Substitutions in a minibinder directed at a nuclear transport factor 2 family protein

The target was a nuclear transport factor 2 family protein from Microbacteriaceae.

Target sequence: MSTELHDLTARLAITSLLARIAHLADDGEVAEYLACFTADASWELKNGRGLDLAPQVRRGYDELAAGVHERRASGMQGPGSHTMHDISSIDIRVDGDTARATSYFRYYRSTDATPELVTMGRYDDEFTKTVDGWRMRRRVIRRD

Starting binder sequence: DEIKKYVKIIKKLKKKGYDDSELLYYFFMYVLDYLRKKGLDVSKIDFKKAYKIVKDYYNNPDDDLVEKLKKLLQ

Backbone model:
Amino acid sequence: MSTELHDLTARLAITSLLARIAHLADDGEVAEYLACFTADASWELKNGRGLDLAPQVRRGYDELAAGVHERRASGMQGPGSHTMHDISSIDIRVDGDTARATSYFRYYRSTDATPELVTMGRYDDEFTKTVDGWRMRRRVIRRD
Amino acid sequence: DEIKKYVKIIKKLKKKGYDDSELLYYFFMYVLDYLRKKGLDVSKIDFKKAYKIVKDYYNNPDDDLVEKLKKLLQ
């Protein structure tokens, strides 16, 4: 496979993976959400300027699962929550079997009524190609 | 204590018009991380019951938060 074809295939797969992660966060099963990540993956919420809050990190499947349960227990996402993460402005850079992406997100609540834009932010993401396809290895979330 | 100081910081952001449910979620994450730093394994906690306890504390802080959460782990 040529380097150019590999790069194009990777970009398409990563774009689909980003969309899949967003759908699974808002409406999907925890196990399917976790399957989008590598076993050693990290998820970090960094607060934007103006918020003096401690950074929060989850590492590995057990902690990633706990993070999903935390968000769902609070009603911030999950099946029946009527929430949407809308991802855009996706800038992907592929380097062999690793890749990085930066993107914007908009998080909406009350999508079954008058939708409310709750927060906007940025994802800084890292990916690796496994034998089973591309998986997210690191996500850093920055609120604006 | 540390938790009580942190909730005061978060409540200042509420007065600035920040979304209250998002701030409560950030506080909930902070409280669970606090328990982890104290060596407690919270991975199997009843997250819905834990959230209710933390939400009650957020609305009316007391001195029993950590003890109540430890009972959920028993």
């Amino acid at each position: 496979m040529s380097t150019e074809l590999h790069d194009l295939t990777a970009r398409l797969a990563i774009t689909s993976l980003l969309a899949r992660i967003a759908h699974l966060a808002d409406d999907g099963e925890v196990a399917e959400y976790l399957a989008c990540f590598t076993a050693d993956a990290s998820w970090e919420l960094k607060n934007g300027r103006g918020l003096d809050l401690a950074p929060q990190v989850r590492r590995g499947y057990d902690e990633l699962a706990a993070g999903v349960h935390e968000r769902r227990a609070s009603g911030m996402q999950g099946p029946g929550s009527h929430t949407m993460h809308d991802i855009s402005s996706i800038d992907i850079r592929v380097d062999g079997d690793t890749a990085r992406a930066t993107s914007y997100f908009r998080y909406y609540r009350s999508t079954d009524a008058t939708p409310e834009l709750v927060t906007m932010g940025r994802y800084d993401d890292e990916f690796t190609k496994t034998v089973d396809g591309w998986r997210m290895r690191r996500r850093v979330i920055r609120r604006d | 204590d540390e938790i009580k100081k942190y909730v005061k910081i978060i409540k200042k952001l509420k007065k600035k018009g920040y979304d209250d449910s998002e701030l409560l979620y950030y506080f909930f994450m902070y409280v669970l991380d606090y328990l982890r730093k104290k060596g407690l394994d919270v991975s199997k906690i009843d997250f819905k019951k834990a959230y209710k306890i933390v939400k009650d504390y957020y609305n009316n802080p007391d001195d029993d938060l950590v003890e109540k959460l430890k009972k959920l782990l028993q």

All structures and outcomes described here were computed, and none was measured experimentally.

The first variant carried D19W, and the prediction was much worse binding than for the starting design, which served as the current lead. Binder Asp19, in a loop, had formed a salt bridge with target Arg109 and touched Val118, despite lying near the like charge of Glu116. The variant could not be placed reliably on the target. Losing the charge, adding a bulky indole, or both may have been responsible.

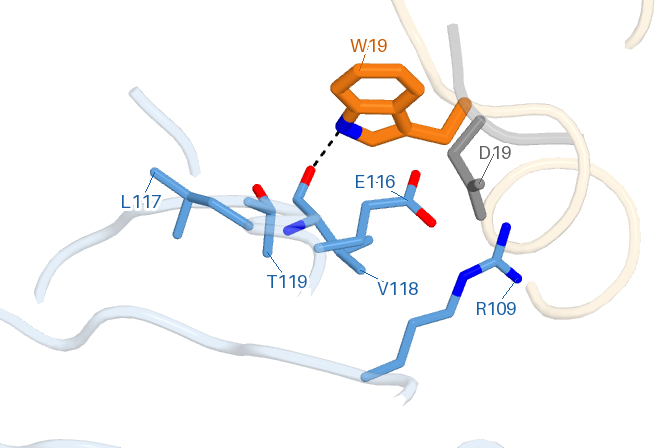
D19W near target Arg109, Glu116 and Val118, with the old side chain in gray, the new one in orange and target residues in blue. Each close-up shows one of several predicted models, with close polar atoms joined by dashes; the text follows the consensus of the predictions, so the two can differ.

The binder bearing Y18G, D19S and L72V was predicted to engage the target far less tightly than the current lead. Binder Tyr18 had rested against target Leu51, whereas binder Leu72, in helix 4, had no consistent contact. No dependable complex emerged. Removal of the Asp19 carboxylate was again a candidate cause, but the substitutions could not be separated.

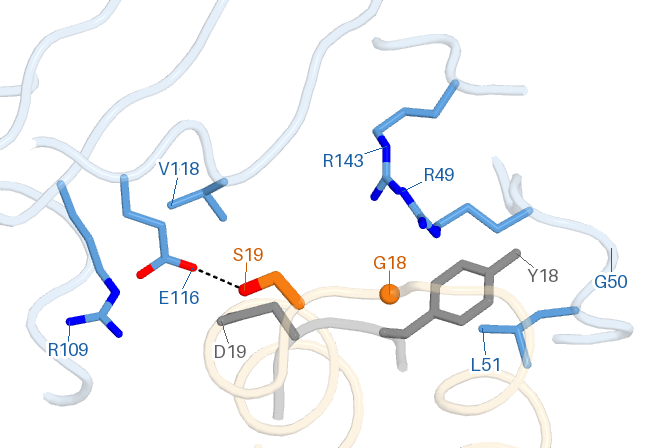
Y18G and D19S, with target Arg49, Leu51, Arg109, Glu116 and Val118.

With Y26I, M29Q and D33Q in helix 2, the binder was modelled as a much weaker hit than the current lead. Binder Tyr26 had lain against target Leu45, and Met29 against Trp43 and Gln56, while Asp33 only grazed Gln56 and Arg58. The binding mode became uncertain. Removing a ring and introducing a polar amide may together have weakened the nonpolar contact with these target strands.

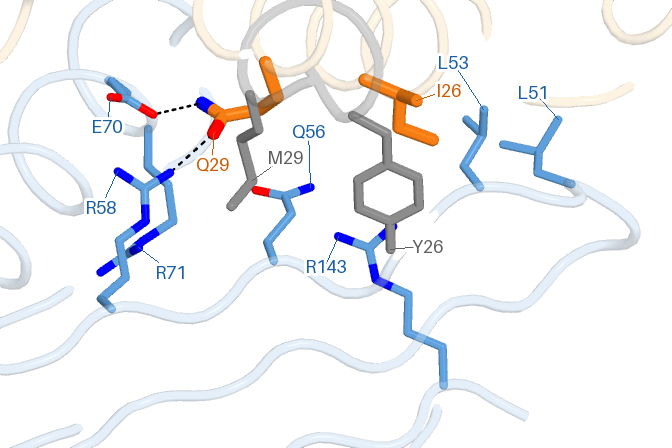
Y26I and M29Q, with target Leu53, Gln56, Arg58, Glu70 and Arg143.

For Y26E alone, the expected result was worse binding. Binder residue 26 exchanged its contact with target Leu45 for a salt bridge to Arg143, and binder Glu22 gained contacts with target Val118 and Thr119. The new ion pair apparently did not make up for the broad surface of the tyrosine, and the substitution was not kept.

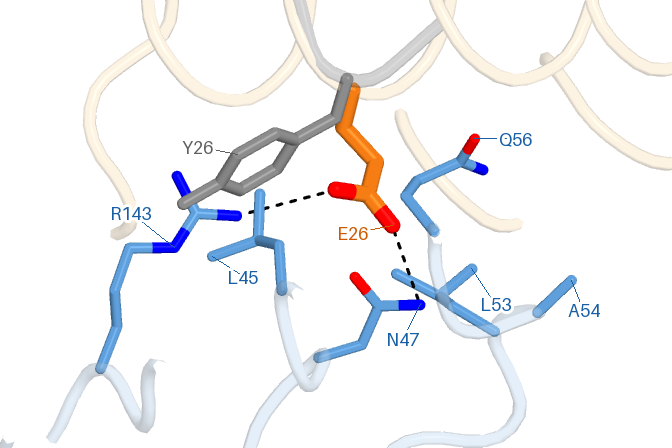
Y26E, with target Leu45, Gln56 and Arg143.

The variant combining I10M, E22D and F47Q was computed to bind far less tightly than the current lead. Binder Ile10 had only brushed target Leu53, Glu22 had paired with Arg143, and Phe47, in helix 3, had covered Ala66, His69 and Glu70 on a target helix. The variant had no trustworthy placement. The shorter acid and the missing ring were both plausible causes.

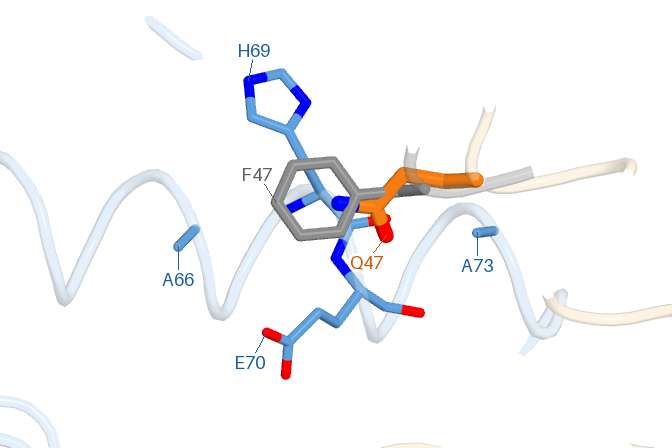
F47Q, with target Ala66, His69, Glu70 and Ala73.

F47Y gave a binder predicted to be a stronger hit, and it became the current lead. Binder Tyr47 stayed against target His69 and Glu70 but no longer contacted Ala66. A ring with a hydroxyl may suit these polar neighbors, although no new hydrogen bond appeared and the contacts alone did not explain the gain.

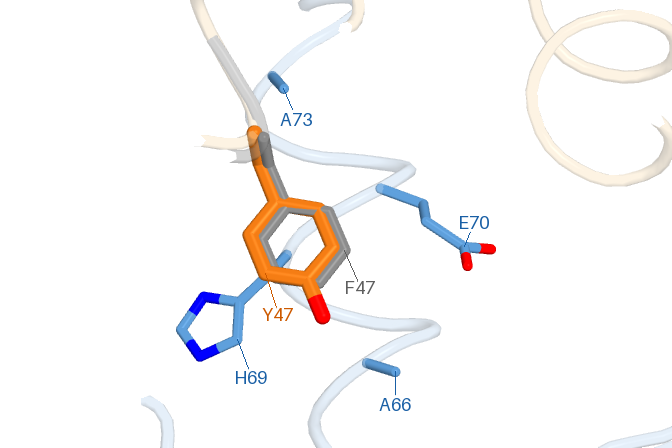
F47Y, with target Ala66, His69 and Glu70.

The M29L variant, made on this Tyr47 background, was predicted to bind worse. Binder Leu29 retained target Gln56 and reached Glu70, but lost Trp43. Binder Tyr26 gained a contact with target Leu53, while a salt bridge that binder Asp33 made with target Arg58 in the current lead disappeared. The longer, unbranched methionine probably reached the tryptophan more easily, and it was retained.

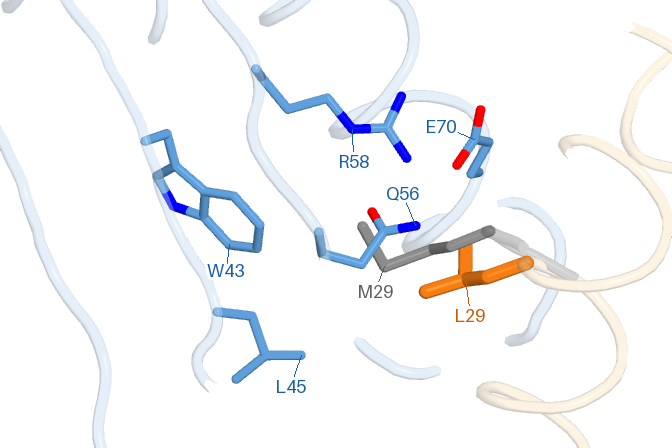
M29L, with target Trp43, Gln56, Arg58 and Glu70.

The binder bearing L13M was expected to engage the target about as tightly as the current lead. In helix 1, binder Met13 preserved the contact with target Leu51 and added Leu53. Either nonpolar side chain seemed adequate beside this leucine-bearing target loop, and Leu13 stayed.

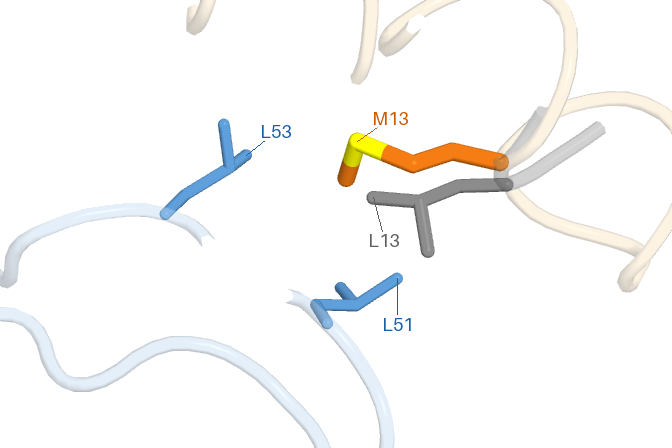
L13M, with target Leu51 and Leu53.

With Y47A, the binder was modelled as a much weaker hit. Binder Ala47 still touched target His69 but lost Glu70, and the binder shifted on the target. Contacts of binder Tyr18 with target Arg143 and of binder Met29 with target Trp43 also vanished. These distant losses suggested that the ring helped to seat the whole binder.

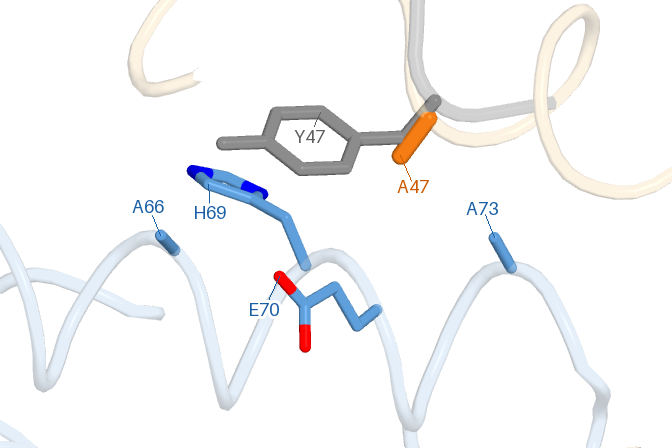
Y47A, with target Ala66, His69, Glu70 and Ala73.

For Y47R, the prediction was much worse binding. Binder Arg47 contacted target Ala66, His69 and Glu70, as the original phenylalanine had, but formed no salt bridge with Glu70. Binder Tyr25 lost target Ser74, and binder Met29 again lost target Trp43. Reaching the same residues was thus insufficient, and the shape and rigidity of an aromatic ring probably mattered.

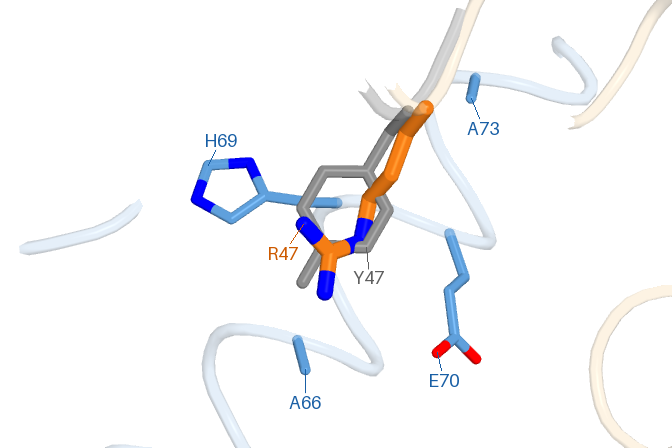
Y47R, with target Ala66, His69 and Glu70.

The S21G variant was computed to bind more tightly and replaced the current lead. Binder Ser21, early in helix 2, had hydrogen-bonded to target Arg109, whereas Gly21 merely skimmed Met76. Elsewhere, binder Ile10 settled against target Leu53. The hydrogen bond was evidently dispensable, and a small adjustment in fit may have contributed to the gain.

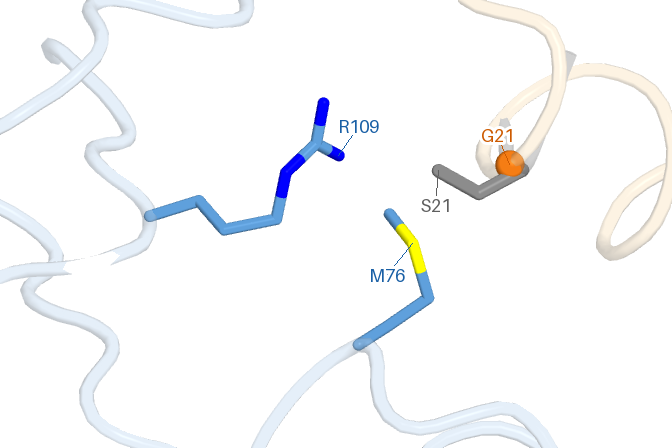
S21G, with target Met76 and Arg109.

With G21L, the binder was predicted to be a hit comparable to the current lead. Binder Leu21 lay against target Met76 and Arg109 without a net benefit. Because so large a residue was accommodated, the earlier gain from glycine was unlikely to reflect simple relief of crowding. Gly21 was kept.

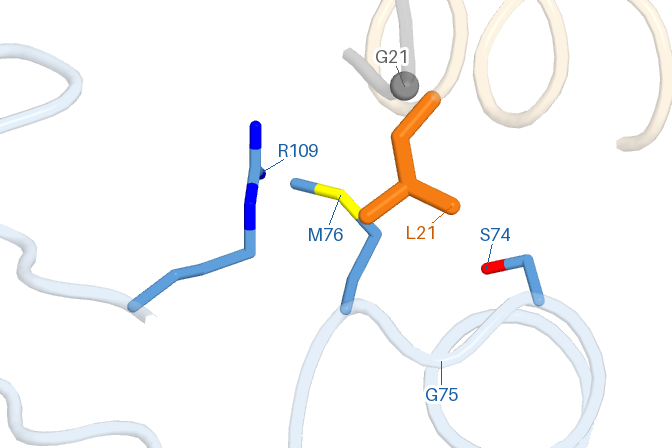
G21L, with target Met76 and Arg109.

For I10V, Y18G and Y25T together, the expected result was much better binding, and all three were carried into the current lead. Binder Tyr25 had contacted target Glu70, Arg71, Ser74 and Met76. The smaller Thr25 gave up Glu70, kept the others and hydrogen-bonded to Ser74. Binder Val10 lost target Leu53, and Gly18 retained only a faint contact with target Arg49, where Tyr18 had by then rested on Arg49 and Arg143.

Other contacts rearranged as well. Binder Ile9 met target Leu51, binder Leu13 met target Arg49, and a backbone hydrogen bond linked binder Tyr26 to target Gln56, although binder Met29 lost its contact with that glutamine. Smaller side chains may have let the helices sit more snugly, but no single substitution could be credited. Y18G had also been part of the poorly performing D19S variant, showing that a combined result need not apply to each component.

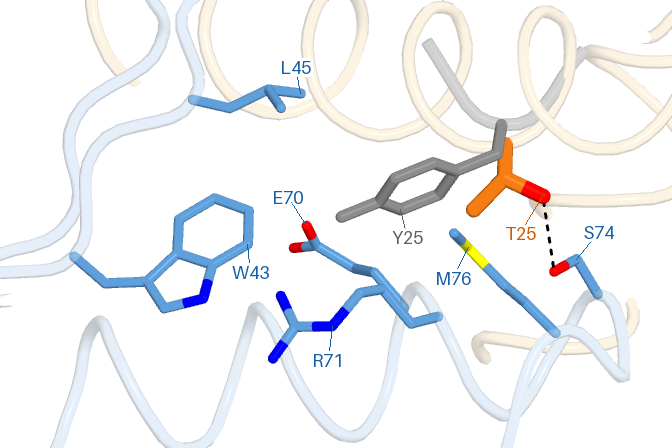
Y25T, with target Glu70, Arg71, Ser74 and Met76.

The binder bearing L32M was modelled as engaging the target about as tightly as the current lead. Like the leucine, binder Met32 lay against target Glu70, and binder Tyr6 gained a hydrogen bond to target Gln56. Both side chains presumably offered a similar nonpolar surface, and Leu32 remained.

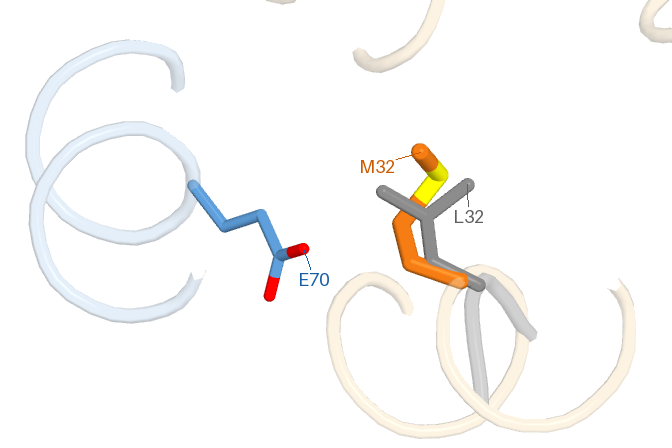
L32M, with target Glu70.

E22I yielded a comparable hit in the predictions and was not adopted. Binder Glu22 had touched target Met76 and Thr119 and formed a salt bridge with Arg143. Ile22 instead contacted Tyr107, Val118 and Thr119, while binder Leu13 lost target Arg49. Nonpolar contact with the target strands appeared to compensate for the missing ion pair.

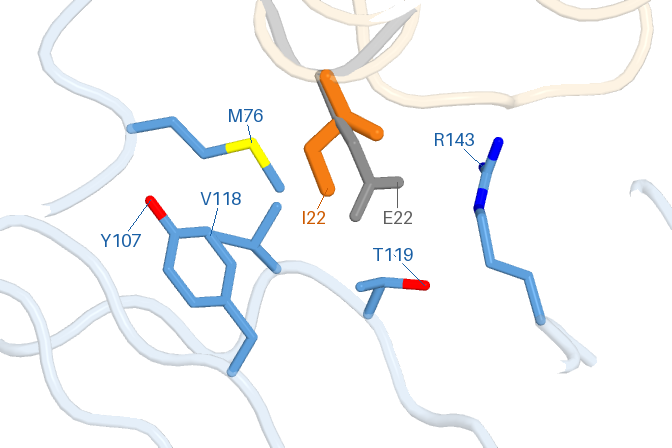
E22I, with target Met76, Tyr107, Val118, Thr119 and Arg143.

The Y26L variant was predicted to bind much worse than the current lead. Binder Leu26 preserved the contact with target Leu45 and the backbone hydrogen bond to Gln56, but did not reach Met76. Binder Met29 lost a backbone hydrogen bond with target Arg58, although binder Glu22 gained target Val118. Taken with Y26E, this suggested that the site needed the size and shape of tyrosine, and that hydrophobicity alone was insufficient.

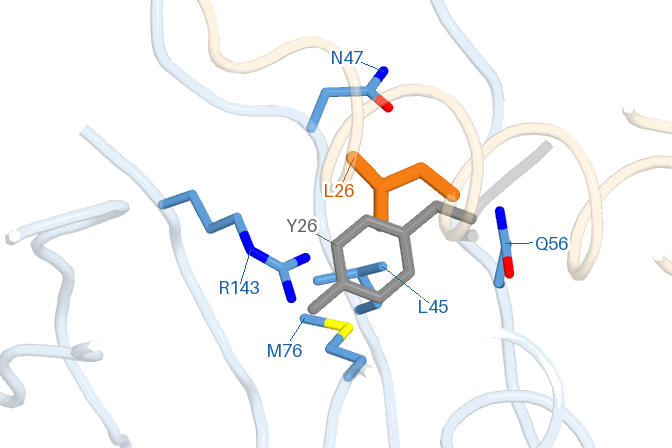
Y26L, with target Leu45, Gln56 and Met76.

The Y51F variant was expected to bind about as tightly as the current lead. In helix 3, binder Phe51 covered target Ala73 and Ser74 just as the tyrosine had. The hydroxyl therefore seemed to contribute little, and Tyr51 was left in place.

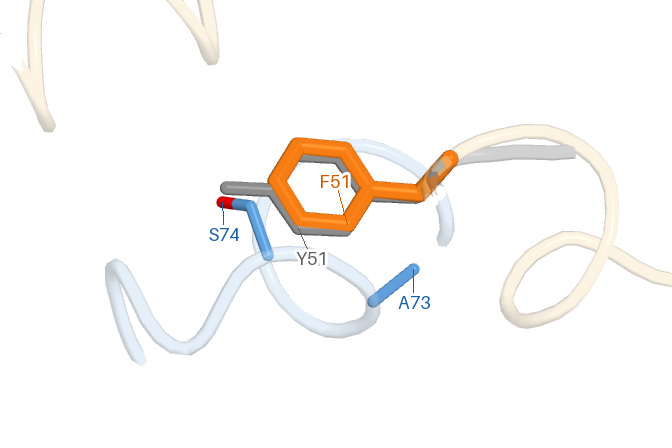
Y51F, with target Ala73 and Ser74.

With D19G, F28H and D33E, the binder was computed to be a much weaker hit. In the current lead, binder Asp19 and Asp33 formed salt bridges with target Arg109 and Arg58, respectively, and binder Phe28 lay against target Glu70. No reliable complex was obtained. Every variant lacking Asp19 had behaved this way, although the more polar ring at position 28 or the longer acid at position 33 could also have contributed.

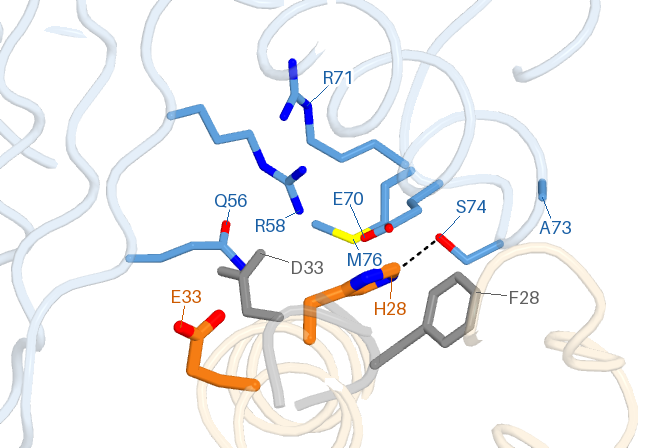
F28H and D33E, with target Gln56, Arg58, Glu70 and Arg71.

The best design overall carried I10V, Y18G, S21G, Y25T and F47Y. It was predicted to bind far better than the starting design, with a confidently modelled interface.

Final binder sequence: DEIKKYVKIVKKLKKKGGDDGELLTYFFMYVLDYLRKKGLDVSKIDYKKAYKIVKDYYNNPDDDLVEKLKKLLQ

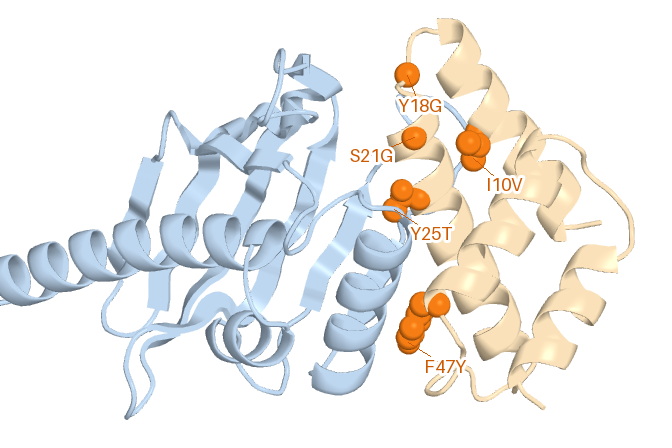
The final complex, with the target in pale blue, the binder in pale orange and side chains that differ from the start as orange spheres.

Overall, the predictions favored an interface carried by binder helix 2 and supported by helix 3 and the loop at position 19. They favored tyrosine at binder position 26 against target Leu45 and Met76, methionine at 29 reaching target Trp43, and an aromatic ring at 47, preferably tyrosine, over target His69 and Glu70. Aspartate at 19, paired with target Arg109, also appeared important, although only tryptophan was tested there in isolation. Smaller residues at 10, 18 and 25 were favored as a set, with Thr25 hydrogen-bonded to target Ser74.

Other binder positions were more permissive in the models. Position 21 favored glycine over serine and accepted leucine about as well as glycine, positions 13 and 32 took leucine or methionine, position 22 took glutamate or isoleucine, and position 51 took tyrosine or phenylalanine. The predictions argued against removing the rings at 26 or 47, even for a charged residue near an opposite charge, against exchanging Met29 for the shorter, branched leucine, and against replacing Asp19.